Substitution analysis of a minibinder against a DUF4142 domain-containing protein

The target is a DUF4142 domain-containing protein from a Chitinophagaceae bacterium.

Target sequence: MKKIVLICTLAILSLNSFSQTCEEREEKLLATIGGVSGTMLYNTYVLIDVAKDAFVKKIYETEKVTQLMNSQKGMFDFLIKSFEDNLKEKVFSKENDKNFIESIAESIKGLKNQAVLLLKITEDNSASNTEAYTKQKEKNWTAISTLLGIAEE

Starting binder sequence: SIEEFRNAISDFLQDGIEKLKDYLGLNPDPDESFDKLDKDDLEELIEFYKDQIADVIDFFEEHKDELGPGASFFLSFFSSIYFFLSS

All structures and effects described here come from computation, and none has been measured experimentally.

1. The I46A substitution is predicted to severely compromise affinity for the target. In the starting design, which serves as the first template, I46 in helix 3 rests against target V50 and I59. With alanine, the binder can no longer be placed on the target with confidence, suggesting that a methyl group is too small to cover this hydrophobic patch. The template keeps I46.

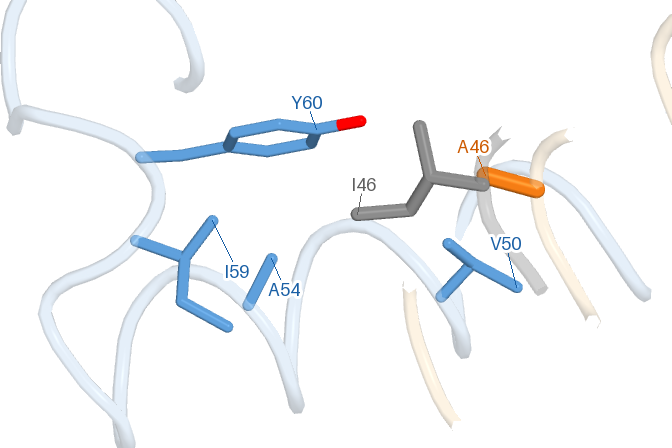
Binder I46A near target V50, A54, I59 and Y60, with the old side chain in gray, the new one in orange and target residues in blue. Throughout, dashed lines are the polar contacts of just the one model drawn; the text goes by what most predictions agree on, which may be fewer bonds.

2. Introducing I2Q, F34Y, F78L and S87W into the binder decreases its predicted affinity. Binder Q2 hydrogen-bonds to target T32, and W87 lies against target E63, K64 and Q67. However, binder Y34 loses the phenylalanine's contacts with target V46 and V50, and L78 no longer holds target T39, M40 or N43. Lost nonpolar packing may outweigh the gains at the chain ends, although no substitution is isolated. None is kept.

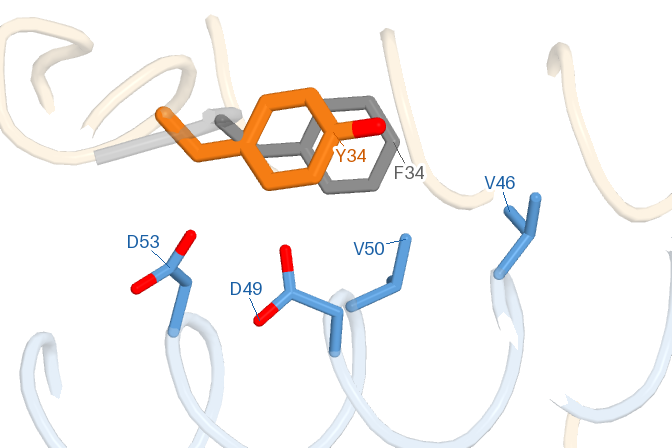
Binder F34Y with target V46, D49, V50 and D53.

3. Modelled binding with Y49S and F73Y worsens. Binder Y49 in helix 3 covers target V46 and L47 and hydrogen-bonds to the backbone of target N43, whereas serine only grazes target V50. In helix 4, Y73 meets target M75 and F78 in place of L79. Uncovering the aliphatic patch is a plausible cost, but the two effects cannot be separated. The template is unchanged.

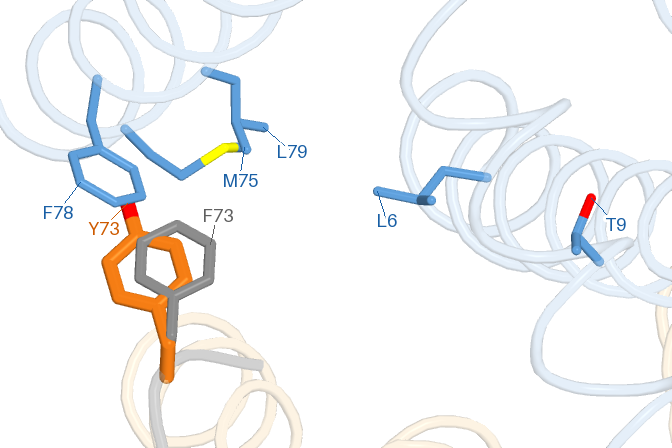
Binder F73Y with target M75, F78 and L79.

4. The E43R, F60V, G68Y and S87N substitutions together compromise predicted affinity. Binder R43 and N87 preserve the contacts with target I59 and K64, respectively, and Y68 finds no stable partner. The clearest local loss is in helix 3, where F60 reaches target T39 and the shorter valine does not. Binder I46 also parts from target I59, and either loss could contribute. The candidate is set aside.

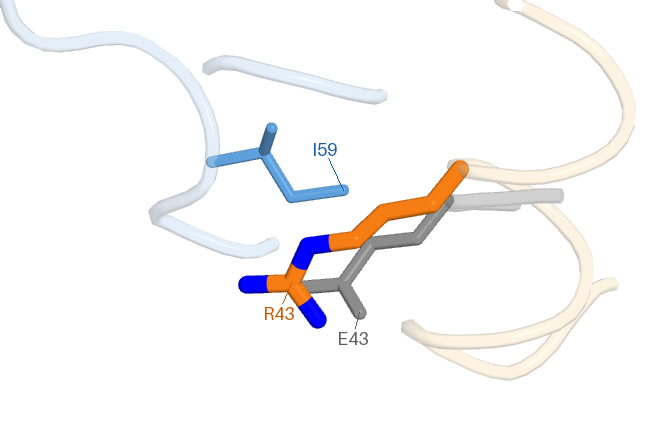
Binder E43R beside target I59.

5. Introducing L13Y into the binder decreases its computed affinity. L13 in helix 1 sits against target G38 and Y42. Tyrosine keeps Y42, exchanges G38 for T39 and adds a hydrogen bond to target N43, while binder F34 loses target D49. Target glycine allows a close approach that may suit leucine better than a long, rigid ring, even one that supplies a hydrogen bond. L13 is retained.

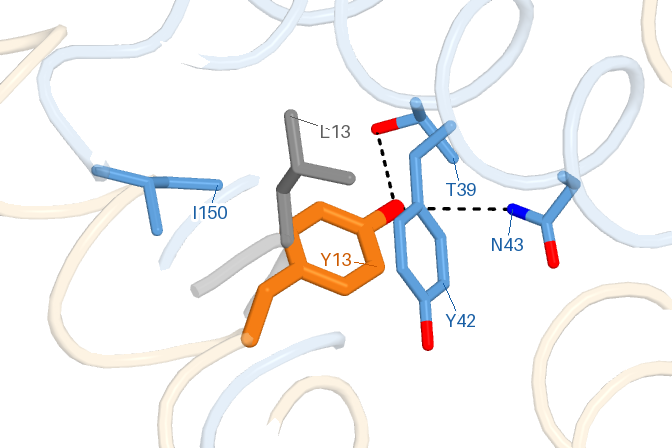
Binder L13Y with target T39, Y42, N43 and I150, with the old binder superimposed on the new pose.

6. Predicted binding with R6W, Y49S, G70S and S76I worsens sharply. In the template, binder R6 contacts target A31 and Y49 engages target N43, V46 and L47, while G70 and S76 only brush the target. The candidate yields no reliable bound structure, so its contacts cannot explain the result. It shares Y49S with candidate 3, which casts suspicion on that substitution without isolating it. The template stands.

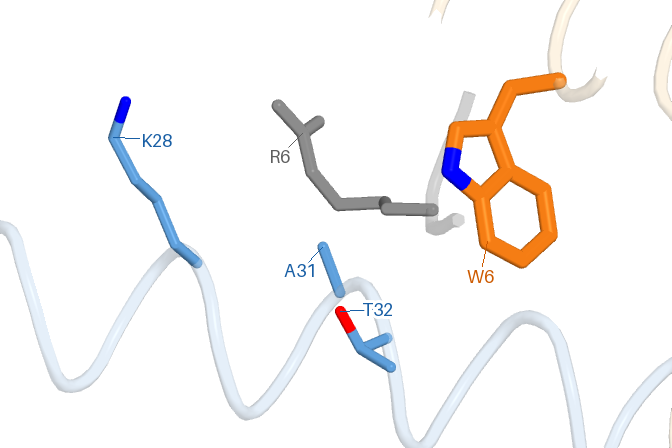
Binder R6W with target K28, A31 and T32, with the variant superimposed on the earlier design's pose.

7. The R6A substitution is predicted to boost affinity for the target. Alanine in helix 1 maintains the arginine's contact with target A31, so a methyl group appears sufficient here. Binder E3 gains a contact with target K28, and binder F78 loses target N43. Removing a long, positively charged side chain near target K28 may let the helix settle more comfortably. This candidate becomes the template.

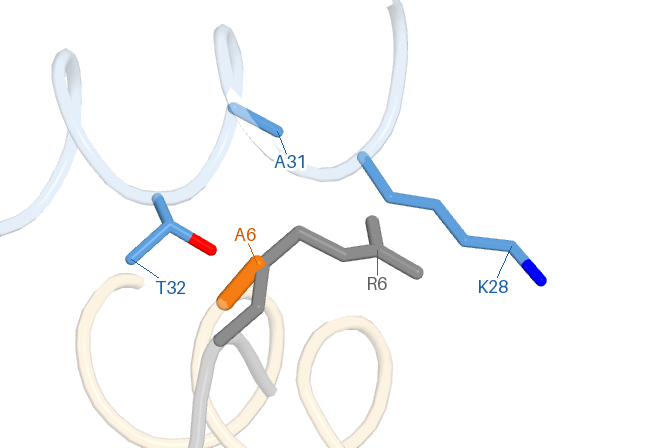
Binder R6A with target K28, A31 and T32.

8. Introducing I2L into the binder leaves its predicted affinity essentially unchanged. At the start of helix 1, both isomers lie against target K28 and L29, consistent with a site that is indifferent to where the side chain branches. Elsewhere, binder F78 regains target N43 and binder L42 loses target A54. The template keeps I2.

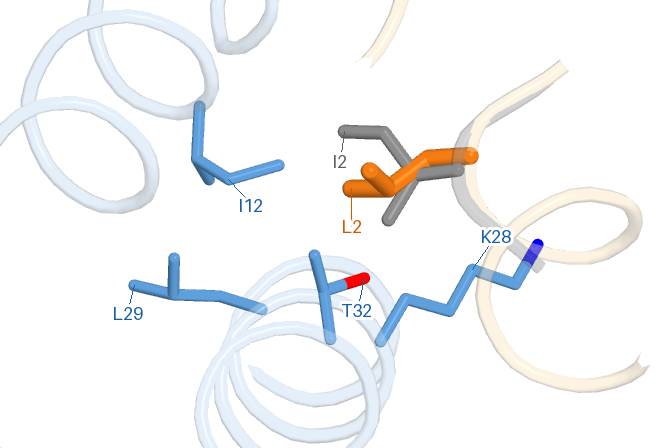
Binder I2L with target K28, L29 and T32.

9. Computed binding with F34I and K39D worsens markedly. In helix 2, F34 contacts target D49 and V50, whereas I34 meets only D53. In helix 3, D39 forms a salt bridge with target K57 but gives up the lysine's packing against target I59, which binder I46 also loses. The new charge pair apparently fails to compensate for the lost hydrophobic contacts. The candidate is not carried forward.

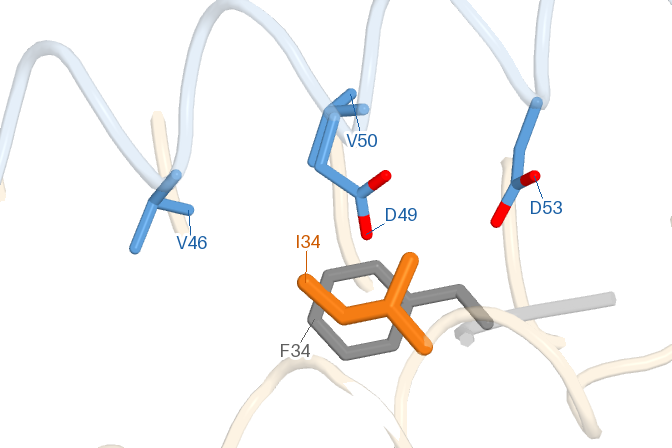
Binder F34I with target V46, D49, V50 and D53.

10. The E32D and F34I substitutions spare predicted affinity. Neither acidic residue at binder position 32 engages the target steadily, and I34 again trades target D49 and V50 for D53. Because that trade is tolerated here, the large decline in candidate 9 more likely reflects K39D or its combination with F34I. The template is unchanged.

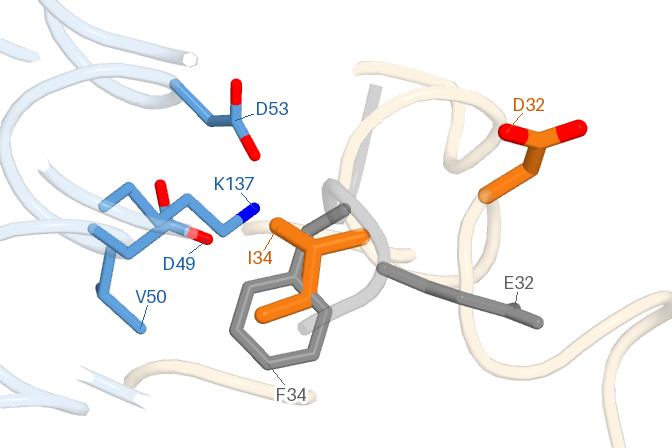
Binder F34I and E32D with target D49, V50, D53 and K137.

11. Introducing D29R and F60I into the binder greatly decreases its modelled affinity. Loop residue D29 hydrogen-bonds to target W141; arginine stays against the ring but lacks the carboxylate that can accept such a bond. Binder I60 loses the phenylalanine's contacts with target V36 and T39, and helix 1 sheds contacts with target A31, V36 and Y42. As in candidate 4, a smaller residue at position 60 seems to fall short, though its share of the effect is unknown. Neither substitution is kept.

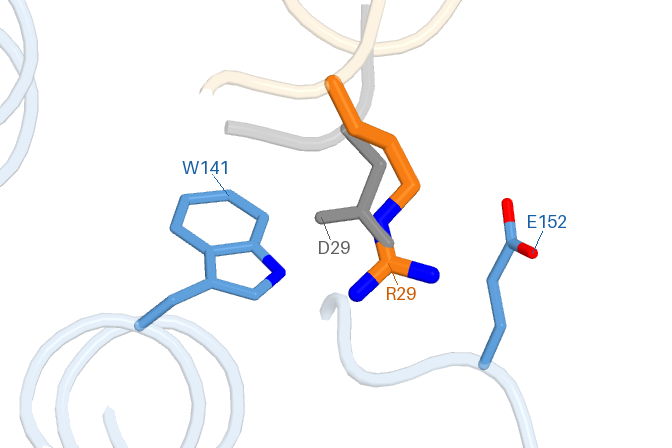
Binder D29R with target W141 and E152.

12. Predicted binding with G16N and Y49L improves. Binder G16 in helix 1 has no stable partner, whereas asparagine hydrogen-bonds to target N43. Binder L49 forgoes the tyrosine's bond to the N43 backbone but keeps target V46 and L47 and adds V50, which binder L45 now also touches. The pair may divide the tyrosine's polar and nonpolar roles between better-placed side chains. Both enter the template alongside R6A.

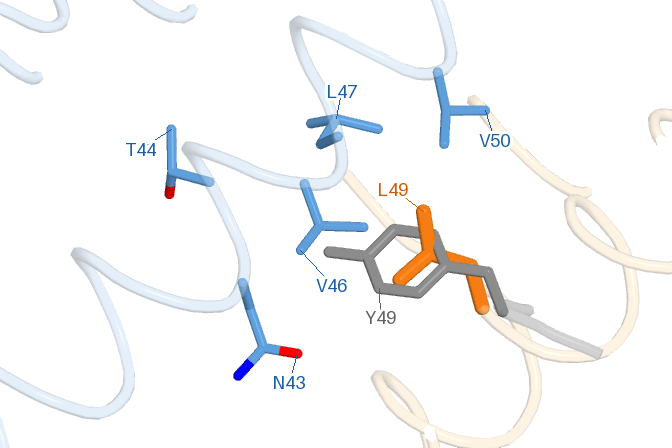
Binder Y49L with target N43, V46, L47 and V50.

13. The I9T substitution is expected to compromise affinity for the target. I9 in helix 1 spans target G35 and V36, while threonine reaches only G35. Both side chains are β-branched, so the penalty probably comes from shortening the residue and placing a hydroxyl against a nonpolar surface. I9 is retained.

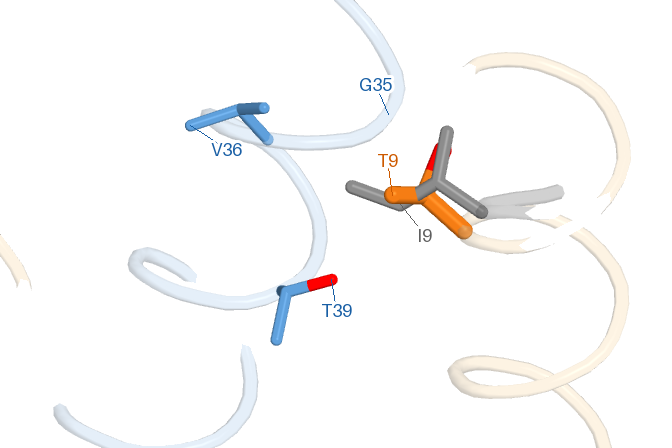
Binder I9T with target G35, V36 and T39.

14. Introducing F5L, D31G, F34I and L45F into the binder greatly increases its predicted affinity. Binder L5 preserves the contact with target T32, and G31 keeps a backbone hydrogen bond to target K137 while leaving W141. Binder I34 retains target V46 and V50 but drops the acidic D49 and D53, and F45 extends the leucine's reach from target V50 to V46. Nearby, binder D29 gains a hydrogen bond to target Y45, and P30 meets target V46. Helix 2 may be reseating around a better-filled hydrophobic patch. F34I accompanies no gain in candidates 9 and 10, so any benefit from it appears to depend on context. All four substitutions join the template.

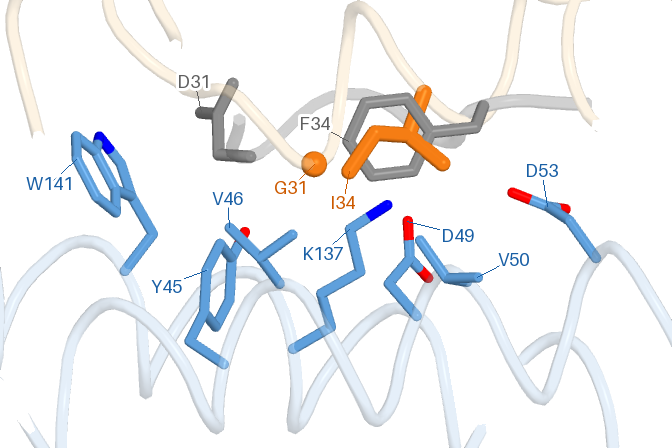
Binder F34I and D31G with target Y45, V46, V50, K137 and W141.

15. Modelled binding with L20F and I81T holds. In helix 1, F20 keeps target Y42 and adds V46. In helix 4, T81 touches target L47 as isoleucine does, while binder S87 loses a hydrogen bond to target K64. Small gains and losses may cancel, or both positions may simply be tolerant. The template stays as it is.

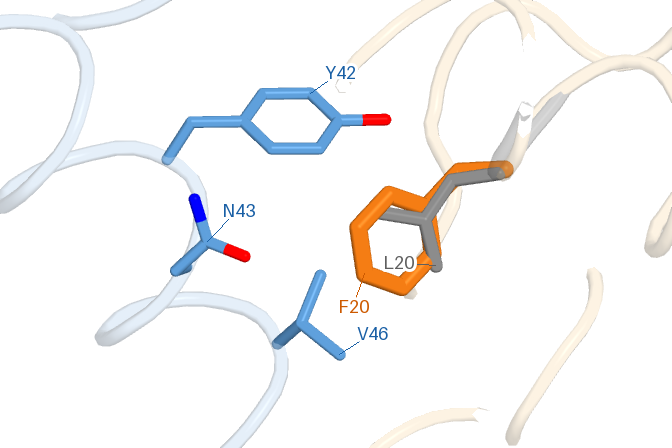
Binder L20F with target Y42, N43 and V46.

16. The I34V, L49V, P69Y and F73A substitutions severely compromise computed affinity. Binder V34 loses target V46, and V49 only skims V46 and V50. Binder F73 covers target M75, F78 and L79, whereas alanine scarcely reaches M75, and binder F77 loses target M40 and F76. New contacts, including binder Y69 against target I7, apparently cannot offset shrinking three hydrophobic side chains at once. None is adopted.

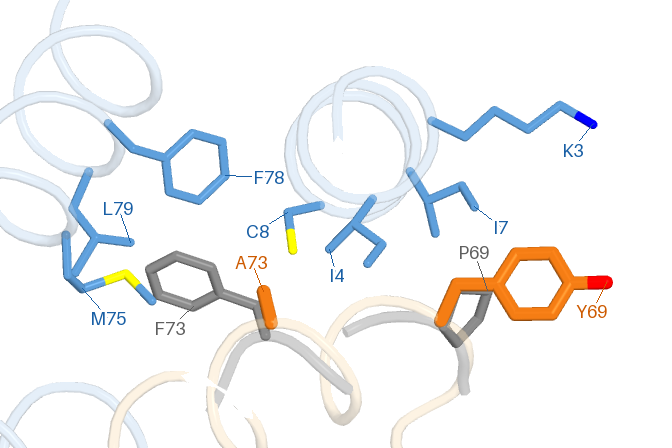
Binder F73A and P69Y with target I7, M75, F78 and L79.

17. Introducing I2Y, F73A, I81Y and F84D into the binder decreases its predicted affinity. Helix 4 gains hydrogen bonds, from Y81 to target Q72 and from D84 to target Q67 and S71. However, binder D84 loses the phenylalanine's packing against target Y60 and K64, Y2 loses target L29, and A73 again leaves target F78 and L79 uncovered. The polar gains seem insufficient to replace this packing, although the individual costs are unresolved. The template is retained.

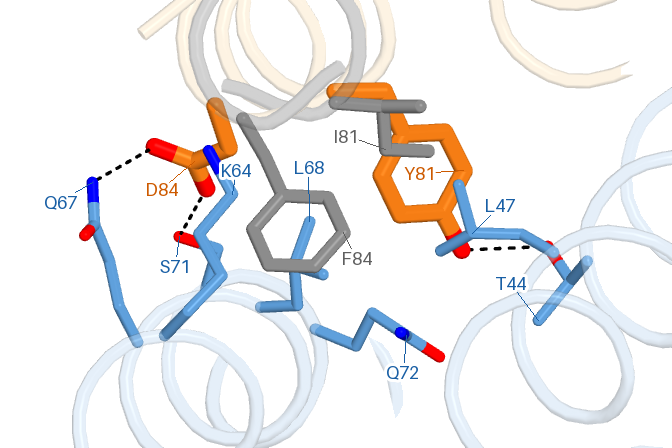
Binder F84D and I81Y with target L47, K64, Q67, L68, S71 and Q72.

The best design overall is candidate 14, which carries F5L, R6A, G16N, D31G, F34I, L45F and Y49L. Its predicted binding is far better than that of the starting design, and its interface is modelled with confidence.

Final binder sequence: SIEELANAISDFLQDNIEKLKDYLGLNPDPGESIDKLDKDDLEEFIEFLKDQIADVIDFFEEHKDELGPGASFFLSFFSSIYFFLSS

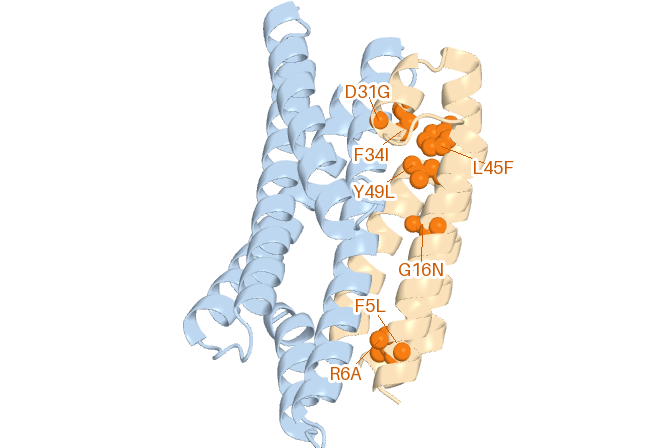
The final complex, with the target in pale blue, the binder in pale orange and side chains that differ from the start as orange spheres.

The predictions favor broad hydrophobic coverage of the target's helices. The patch formed by target V46, L47 and V50 is served by binder I34, F45, I46 and L49, with the most direct evidence for I46. Aliphatic binder residues I9 and L13 suit the surface around target G35 and G38, and alanine is preferred to arginine at binder position 6. Phenylalanines at binder positions 60, 73, 74, 77, 78 and 84 cover target V36, M40, L68, M75 and L79, although none is tested alone.

Polar groups are favored where they accompany this packing, as in the hydrogen bonds from binder N16 to target N43, from D29 to target Y45 and from G31 to target K137. The predictions disfavor alanine at binder position 46, threonine at 9 and tyrosine at 13. With less certainty, because they occur only in combinations, they also disfavor small residues at 49, 60 and 73 and charge reversals at 29 and 39. A new hydrogen bond or salt bridge is generally not expected to repay the loss of hydrophobic contact with this target.